Mutating a minibinder against a HepT-like protein

The target is a HepT-like domain-containing protein from unclassified Candidatus Altiarchaeales: MLNDAKELLEKKDNTPGFVETRAAGSILHDFYCGVEKIFERIAVNVDENLPAGESWHADLLVQMADPWKDVRGEVITTEFMSTLKEYMRFRHLFRHIYGFELKWGRFRHLFLRLEHTFKELRSEIEKFLEEF

The starting binder has 67 residues: MLRRRARAARKAIVELSDRPLAVIRADPKNDPEAREVRGAHRRAIERFVDLIDERLDEKLARRRRRR

Computed backbone of the complex, before any changes:
Amino acid sequence: MLNDAKELLEKKDNTPGFVETRAAGSILHDFYCGVEKIFERIAVNVDENLPAGESWHADLLVQMADPWKDVRGEVITTEFMSTLKEYMRFRHLFRHIYGFELKWGRFRHLFLRLEHTFKELRSEIEKFLEEF
Amino acid sequence: MLRRRARAARKAIVELSDRPLAVIRADPKNDPEAREVRGAHRRAIERFVDLIDERLDEKLARRRRRR
Repeated sequence: MLNDAKELLEKKDNTPGFVETRAAGSILHDFYCGVEKIFERIAVNVDENLPAGESWHADLLVQMADPWKDVRGEVITTEFMSTLKEYMRFRHLFRHIYGFELKWGRFRHLFLRLEHTFKELRSEIEKFLEEF
Repeated sequence: MLRRRARAARKAIVELSDRPLAVIRADPKNDPEAREVRGAHRRAIERFVDLIDERLDEKLARRRRRR
């Protein structure tokens, strides 16, 4: 079922319409909002340091990939940080899309792999909590 | 509690993954199923966040007592 759905979505003639594309984008947006909430709580309650400034979203993600002052080990791996950066960048564009056309081809890979990304997020967070 | 809420969140994500054509084909304005799938995903994420928050609070409380 999942593989069949992925194959159908990958065919050129199966491009979703405007409303469907917006719905998929909203799902990706909500996912990264959840990711960021988790990281903000760790930053505030464990690190006692929440990044500020124009690049705080990216700085927070980097902070989670690094050990913190003998308080904790990394929350996520550097490799997973790179994956999450793709979702973060999409959310930024999605929020500020007046003048931005949401194009399925630009973000379909994020949507198609979302289940895998969530499983990895859960795995890395659970590992962090077990070791903390 | 963590495993139960993580399982619920995983189930919602798997359901979305198993029905991407339904999400893509649906007009959210005119299709309650598409609206429900998006709502289910949002609620699953919120539950996972709440669960992590509870676990974090428990861990922090234990560390304070050891000091």

The site is largely helical, with nonpolar target residues such as I27, F31, I38, F111, F118 and L129 lying among charged ones such as D30, R41 and R122. The binder meets it with two helices joined by a loop. All structures and binding effects here are model predictions, not experimental findings. Each mutant is made from, and compared with, the best design so far, called the parent.

Against the target, the K59→N mutant is predicted to perform worse than the parent. In the binder's second helix, K59 hydrogen-bonds to the backbone of target L129 and lies against target F132. Asparagine may be too short to do the same, though the mutant cannot be placed reliably enough to tell.

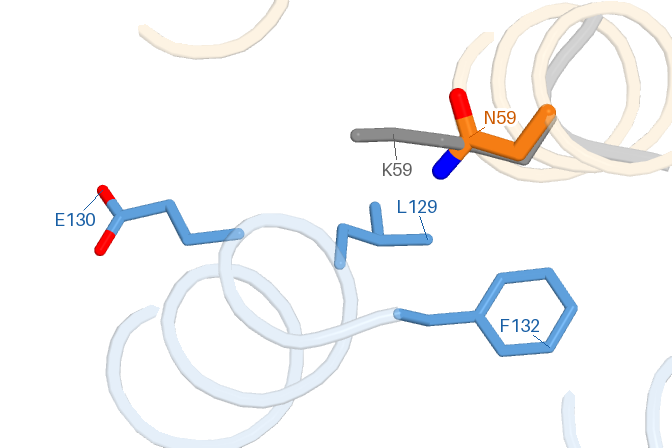
K59→N near target L129, E130 and F132, with the old side chain gray, the new one orange and target residues blue. The close-ups each come from a single predicted structure, whose polar contacts are dashed; the text goes by what most predictions agree on, which may be fewer bonds.

With V23→L and I45→Y, the binder's modelled hold on the target loosens. V23, in the first helix, meets target I27 in the starting design, and I45, in the second, meets target F118. Larger side chains could crowd these nonpolar contacts, but the new pose is uncertain and neither mutation is tested alone.

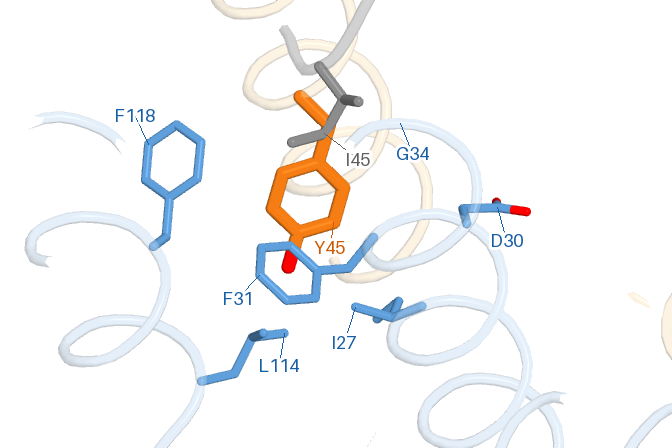
I45→Y with target I27, D30, F31, G34, L114 and F118.

With V14→I and D53→R in place, the binder is expected to underperform the parent. First-helix V14 only grazes target E115, while second-helix D53 forms a salt bridge with target R41. Arginine would replace that attraction with repulsion, a plausible cause, although there is no dependable pose and V14→I may contribute.

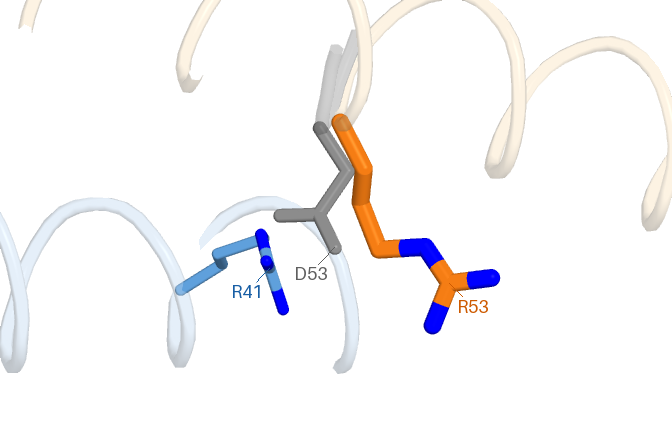
D53→R beside target R41.

Under A9→S, the predicted affinity moves upward. Neither alanine nor serine at this first-helix position makes lasting contact with the target, and elsewhere binder I24 loses touch with target L9. The contacts do not explain the gain. This mutant becomes the parent.

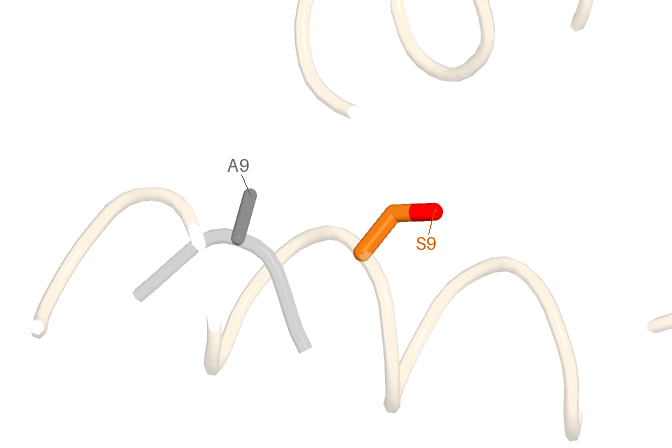
A9→S, with the old binder overlaid on the new pose and no target residue close enough to draw.

Per the model, binding improves after D31→P. Position 31 opens the binder's second helix and has no steady target contact before or after, though binder V14 now settles against target E115. Proline is well tolerated at the start of a helix and may steady it. The mutation is carried forward.

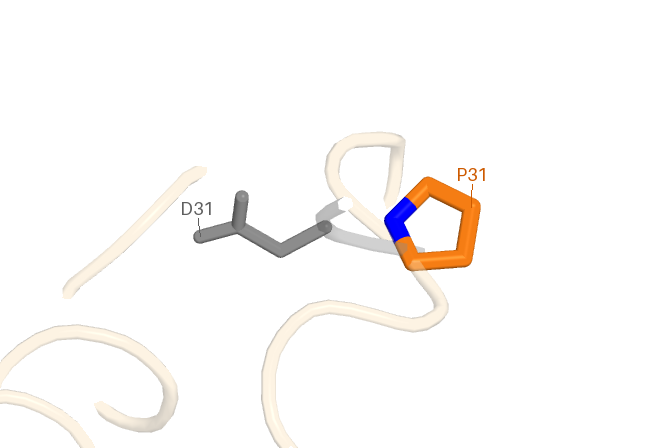
D31→P, with no target residue close enough to draw.

Against the target, the H41→F mutant is predicted to perform on par with the parent. In the second helix, histidine contacts target I27, whereas phenylalanine also reaches target D30, F31 and L114. The pose shifts, and binder R42 and R55 gain salt bridges while binder V14, R38 and V49 lose contacts. These changes may cancel, and the parent stays.

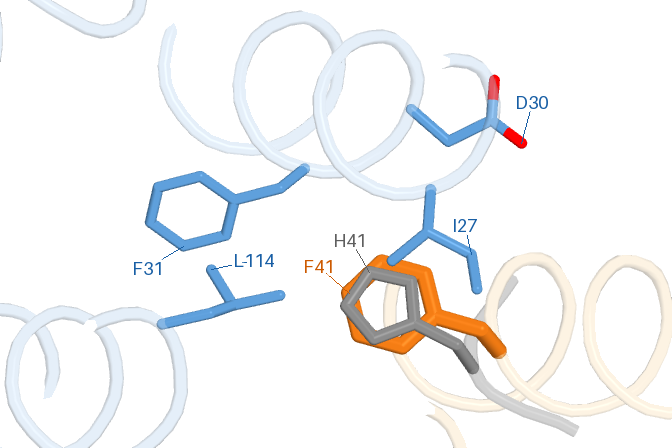
H41→F among target I27, D30, F31 and L114.

With A34→T and L56→V, the computed hold loosens sharply. Both sit in the second helix, where A34 rests against target E20 and L56 against target R41 and I42. Threonine and valine branch close to the backbone and suit helices less well, and valine has less reach than leucine. Either could matter, but no reliable pose emerges.

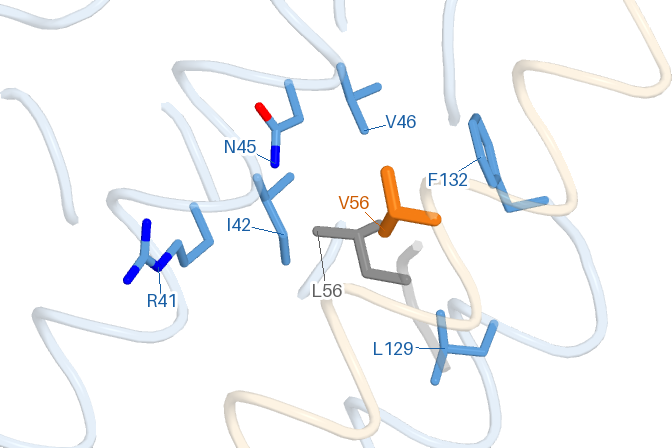
L56→V with target R41, I42, N45, V46, L129 and F132.

With V49→E in place, the binder is predicted to fall far behind the parent. Second-helix V49 fits against target G34, K37 and I38. Glutamate keeps K37 and I38 in a shifted pose but loses G34, and forms no salt bridge with the lysine. A charge probably sits poorly in this close, largely nonpolar space.

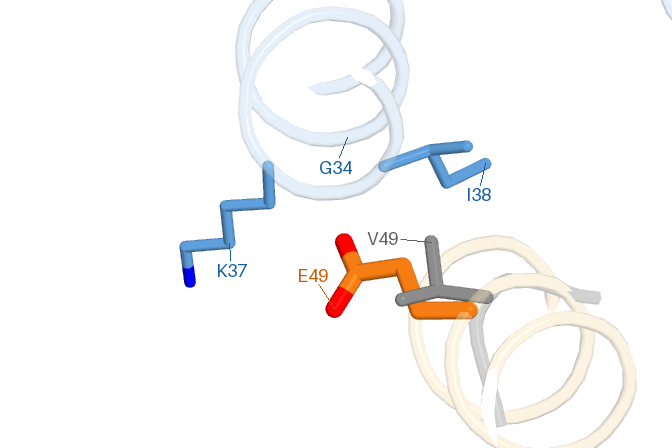
V49→E facing target G34, K37 and I38.

Under R55→S, the expected affinity drops. In the second helix, R55 lies along target L129, which serine only brushes. The pose shifts, and binder V14 and V49 lose contacts with target E115 and K37, respectively. Arginine's long carbon stem seems to supply useful packing.

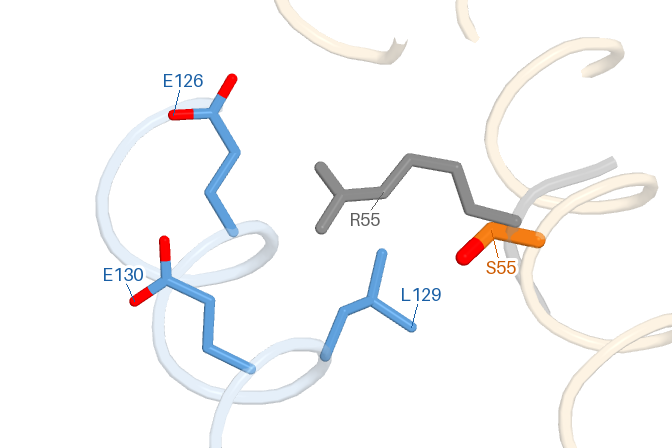
R55→S near target E126, L129 and E130.

Per the model, binding after L16→K moves neither up nor down. This first-helix position makes no steady target contact with either residue, which may be why it tolerates a charge. The pose shifts, easing binder R10 away from the like-charged target R122 but also parting binder V14 from target E115. The mutation is not kept.

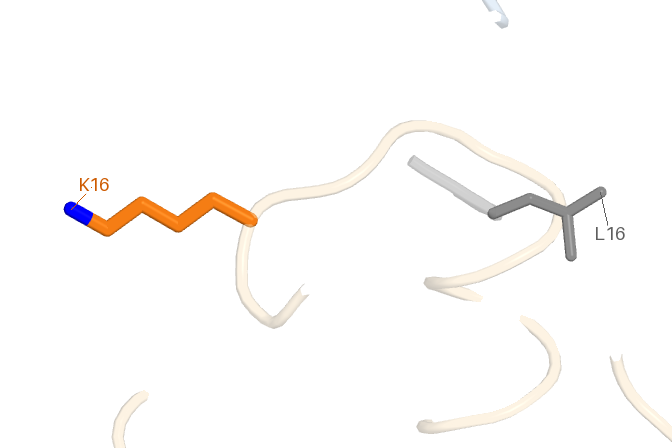
L16→K, with the old binder overlaid on the new pose and no target residue near enough to show.

Against the target, the V37→F mutant is predicted to do worse than the parent. Second-helix V37 skims target I27, and phenylalanine presses on it more fully. As the pose shifts, binder S17 and R42 gain contacts, but binder V14 loses target E115 and binder F48 loses target L121. The ring may win its local contact at the expense of the wider fit.

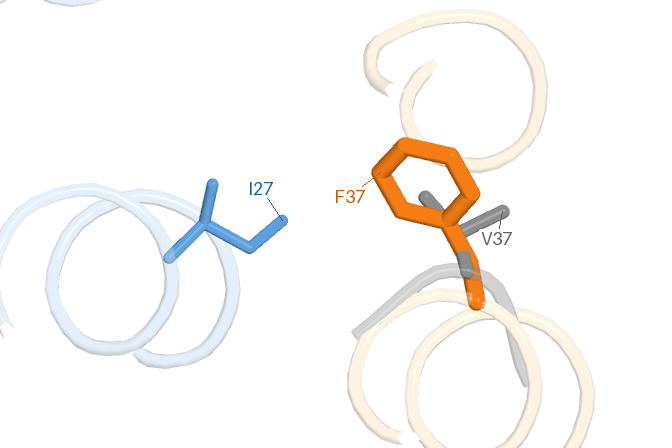
V37→F beside target I27.

With R25→E and V49→F, the modelled hold becomes much looser. The first-helix mutation gives up a contact with target N14. At binder position 49, phenylalanine keeps target G34 and I38, leaves K37 and adds F31, V35 and L121, but the pose shifts and binder F48 comes off target I38. Together with V49→E, this suggests a space suited to something small and nonpolar, although R25→E may share the blame.

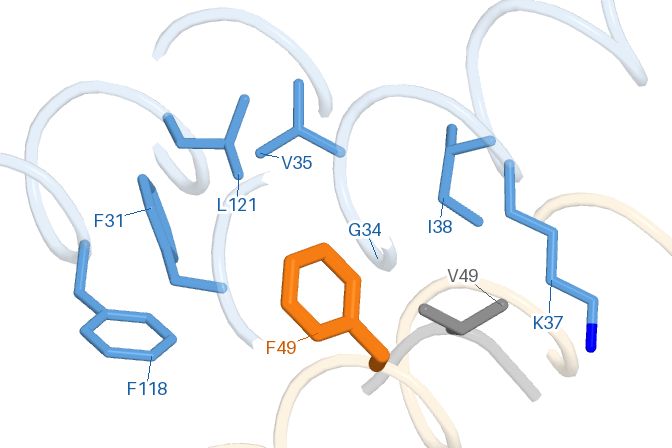
V49→F among target F31, G34, V35, K37, I38, F118 and L121.

With P20→M and R63→M in place, the binder is expected to underperform the parent by a wide margin. First-helix P20 touches target F111, while methionine finds no steady partner in this shifted pose. Late in the second helix, M63 keeps arginine's contact with target F132 but cannot donate its hydrogen bond to the backbone of target V71. This pair does not separate the two effects.

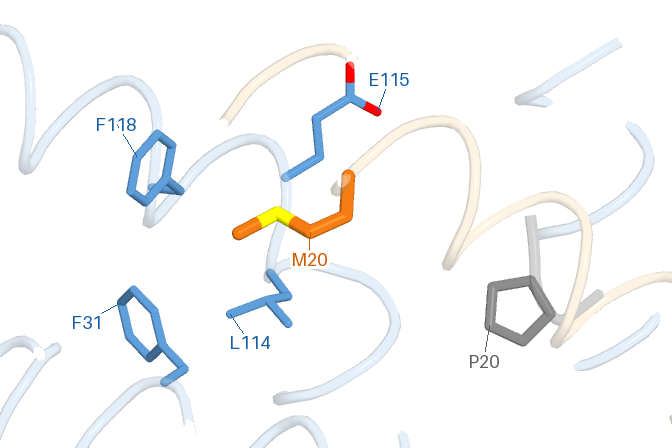
P20→M with target F31, L114, E115 and F118, the old binder overlaid on the new pose.

Under I24→V, the predicted affinity hardly moves. First-helix I24 only grazes target P16 in the parent, and valine meets target F111 after a shift in pose, while binder V14 and V49 each lose a contact. This conservative change appears to be an even trade, and the parent stays.

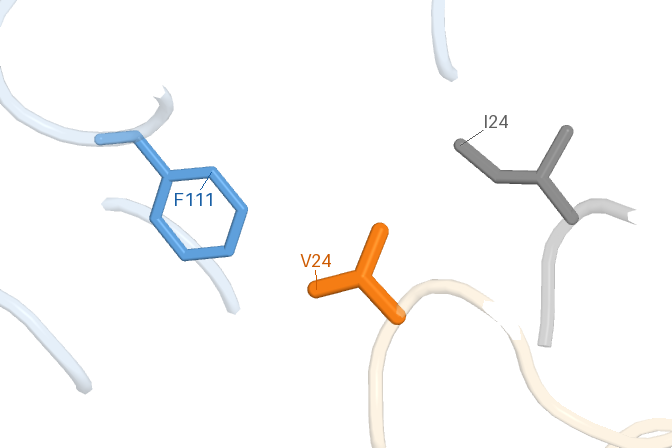
I24→V near target F111, the old binder overlaid on the new pose.

Per the model, binding is about level after D57→S. Neither residue holds on to the target from this second-helix position. The pose shifts, with binder R38 gaining a salt bridge to target D30 and binder V14 losing target E115. The charge at 57 seems dispensable, but the mutation is not kept.

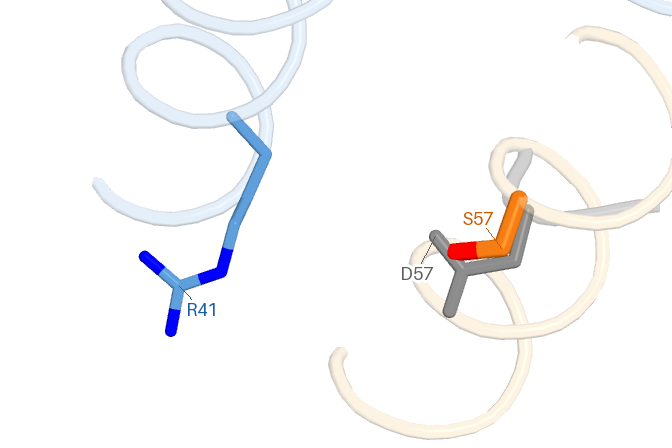
D57→S near target R41.

Against the target, the mutant with P20→M and K29→P is predicted to perform better than the parent. Where P20 met only target F111, the flexible, nonpolar methionine now also covers target A23, A24 and I27. In the loop, K29 had no steady contact, and proline lightly touches target E20. Nearby, binder I24 reaches target W104, binder P31 meets target V19, and the backbone of binder N30 hydrogen-bonds to target E20, although binder R38 and F48 each lose a contact. A stiffer loop may help seat this end. Since P20→M fared badly alongside R63→M, its value may depend on its partner. Both mutations are carried forward.

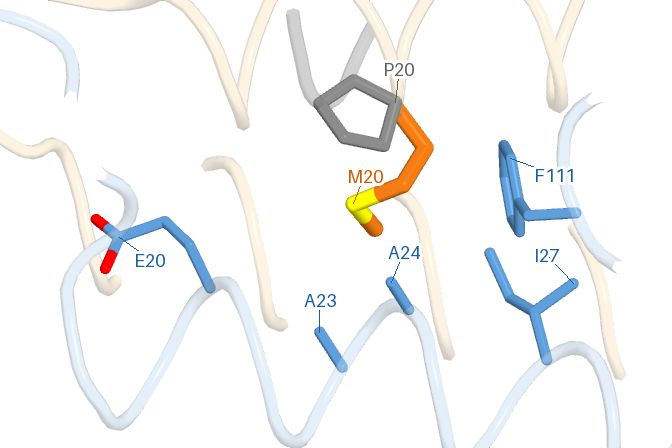
P20→M among target E20, A23, A24, I27 and F111.

With F48→M and R63→E, the computed hold weakens greatly. In the second helix, methionine meets the same target I38, F118 and R122 as phenylalanine, but the binder adopts a different pose, and E63 loses arginine's contact with target F132. Both mutants lacking R63 fare very poorly, which suggests that it matters, though each carries another mutation.

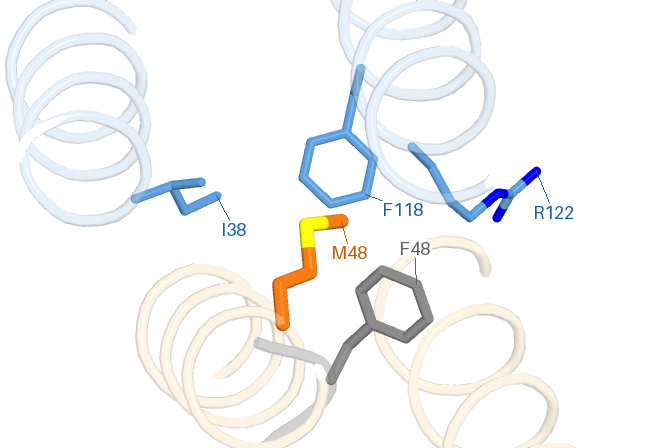
F48→M with target I38, F118 and R122, the old binder overlaid on the new pose.

With H41→F and L60→V in place, the binder is predicted to outperform the parent. F41 extends histidine's contact with target I27 to F31 and L114, and binder R42 gains a salt bridge with target D30. Farther along the second helix, L60's contact with target F132 gives way to valine's light touches on target N45, V46 and F132. H41→F alone was neutral in an earlier parent, so the gain may reflect L60→V, the changed background or the combination. Both mutations are kept.

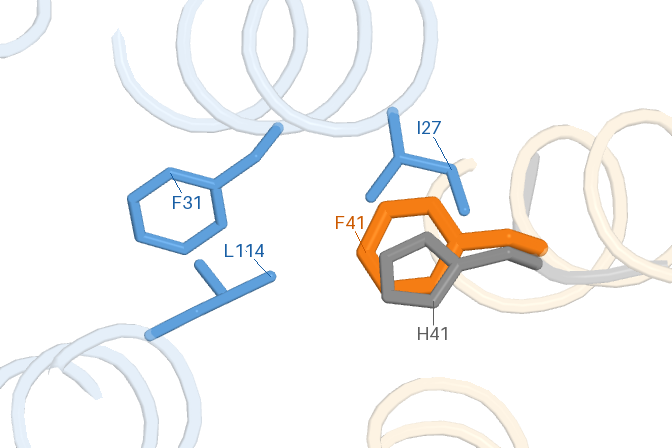
H41→F against target I27, F31 and L114.

This last mutant is the best overall, with a confidently modelled interface and far better predicted binding than the start. It carries A9→S, P20→M, K29→P, D31→P, H41→F and L60→V: MLRRRARASRKAIVELSDRMLAVIRADPPNPPEAREVRGAFRRAIERFVDLIDERLDEKVARRRRRR

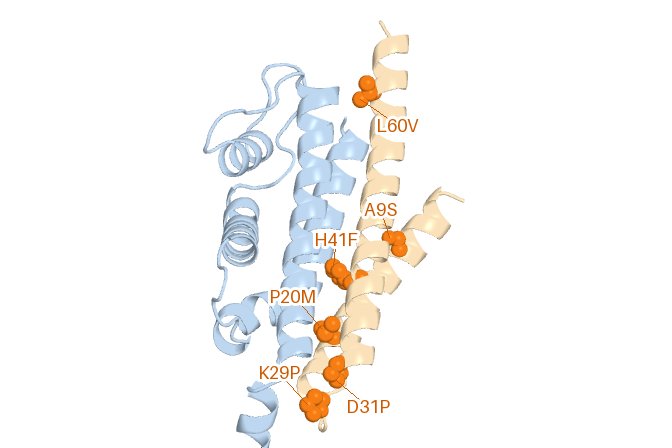
The final complex, with the target pale blue, the binder pale orange and side chains that differ from the start as orange spheres.

For this target, the predictions favor a nonpolar face with carefully matched sizes. In the best design, binder M20 and F41 cover the patch around target I27, F31, F111 and L114, with binder L21 and I24 reaching target W104. Binder I45 lies against target F31, F48 against target I38 and F118, a small V49 against target G34 and I38, and L56 against target I42 and L129. Several of these choices were tested only in pairs, so their individual worth is uncertain.

Around that face, the predictions favor complementary charges, with binder R42 opposite target D30 and binder D53 opposite target R41. They also favor long side chains at binder 55, 59 and probably 63, which lie over target L129 and F132, the latter two hydrogen-bonding to the target backbone. Prolines at binder 29 and 31 appear to suit the turn into the second helix. The modelled results argue against shortening R55 or K59, placing a charge at 49 or a large ring at 37 and, less certainly, enlarging V49, reversing the charge of D53 or replacing R63.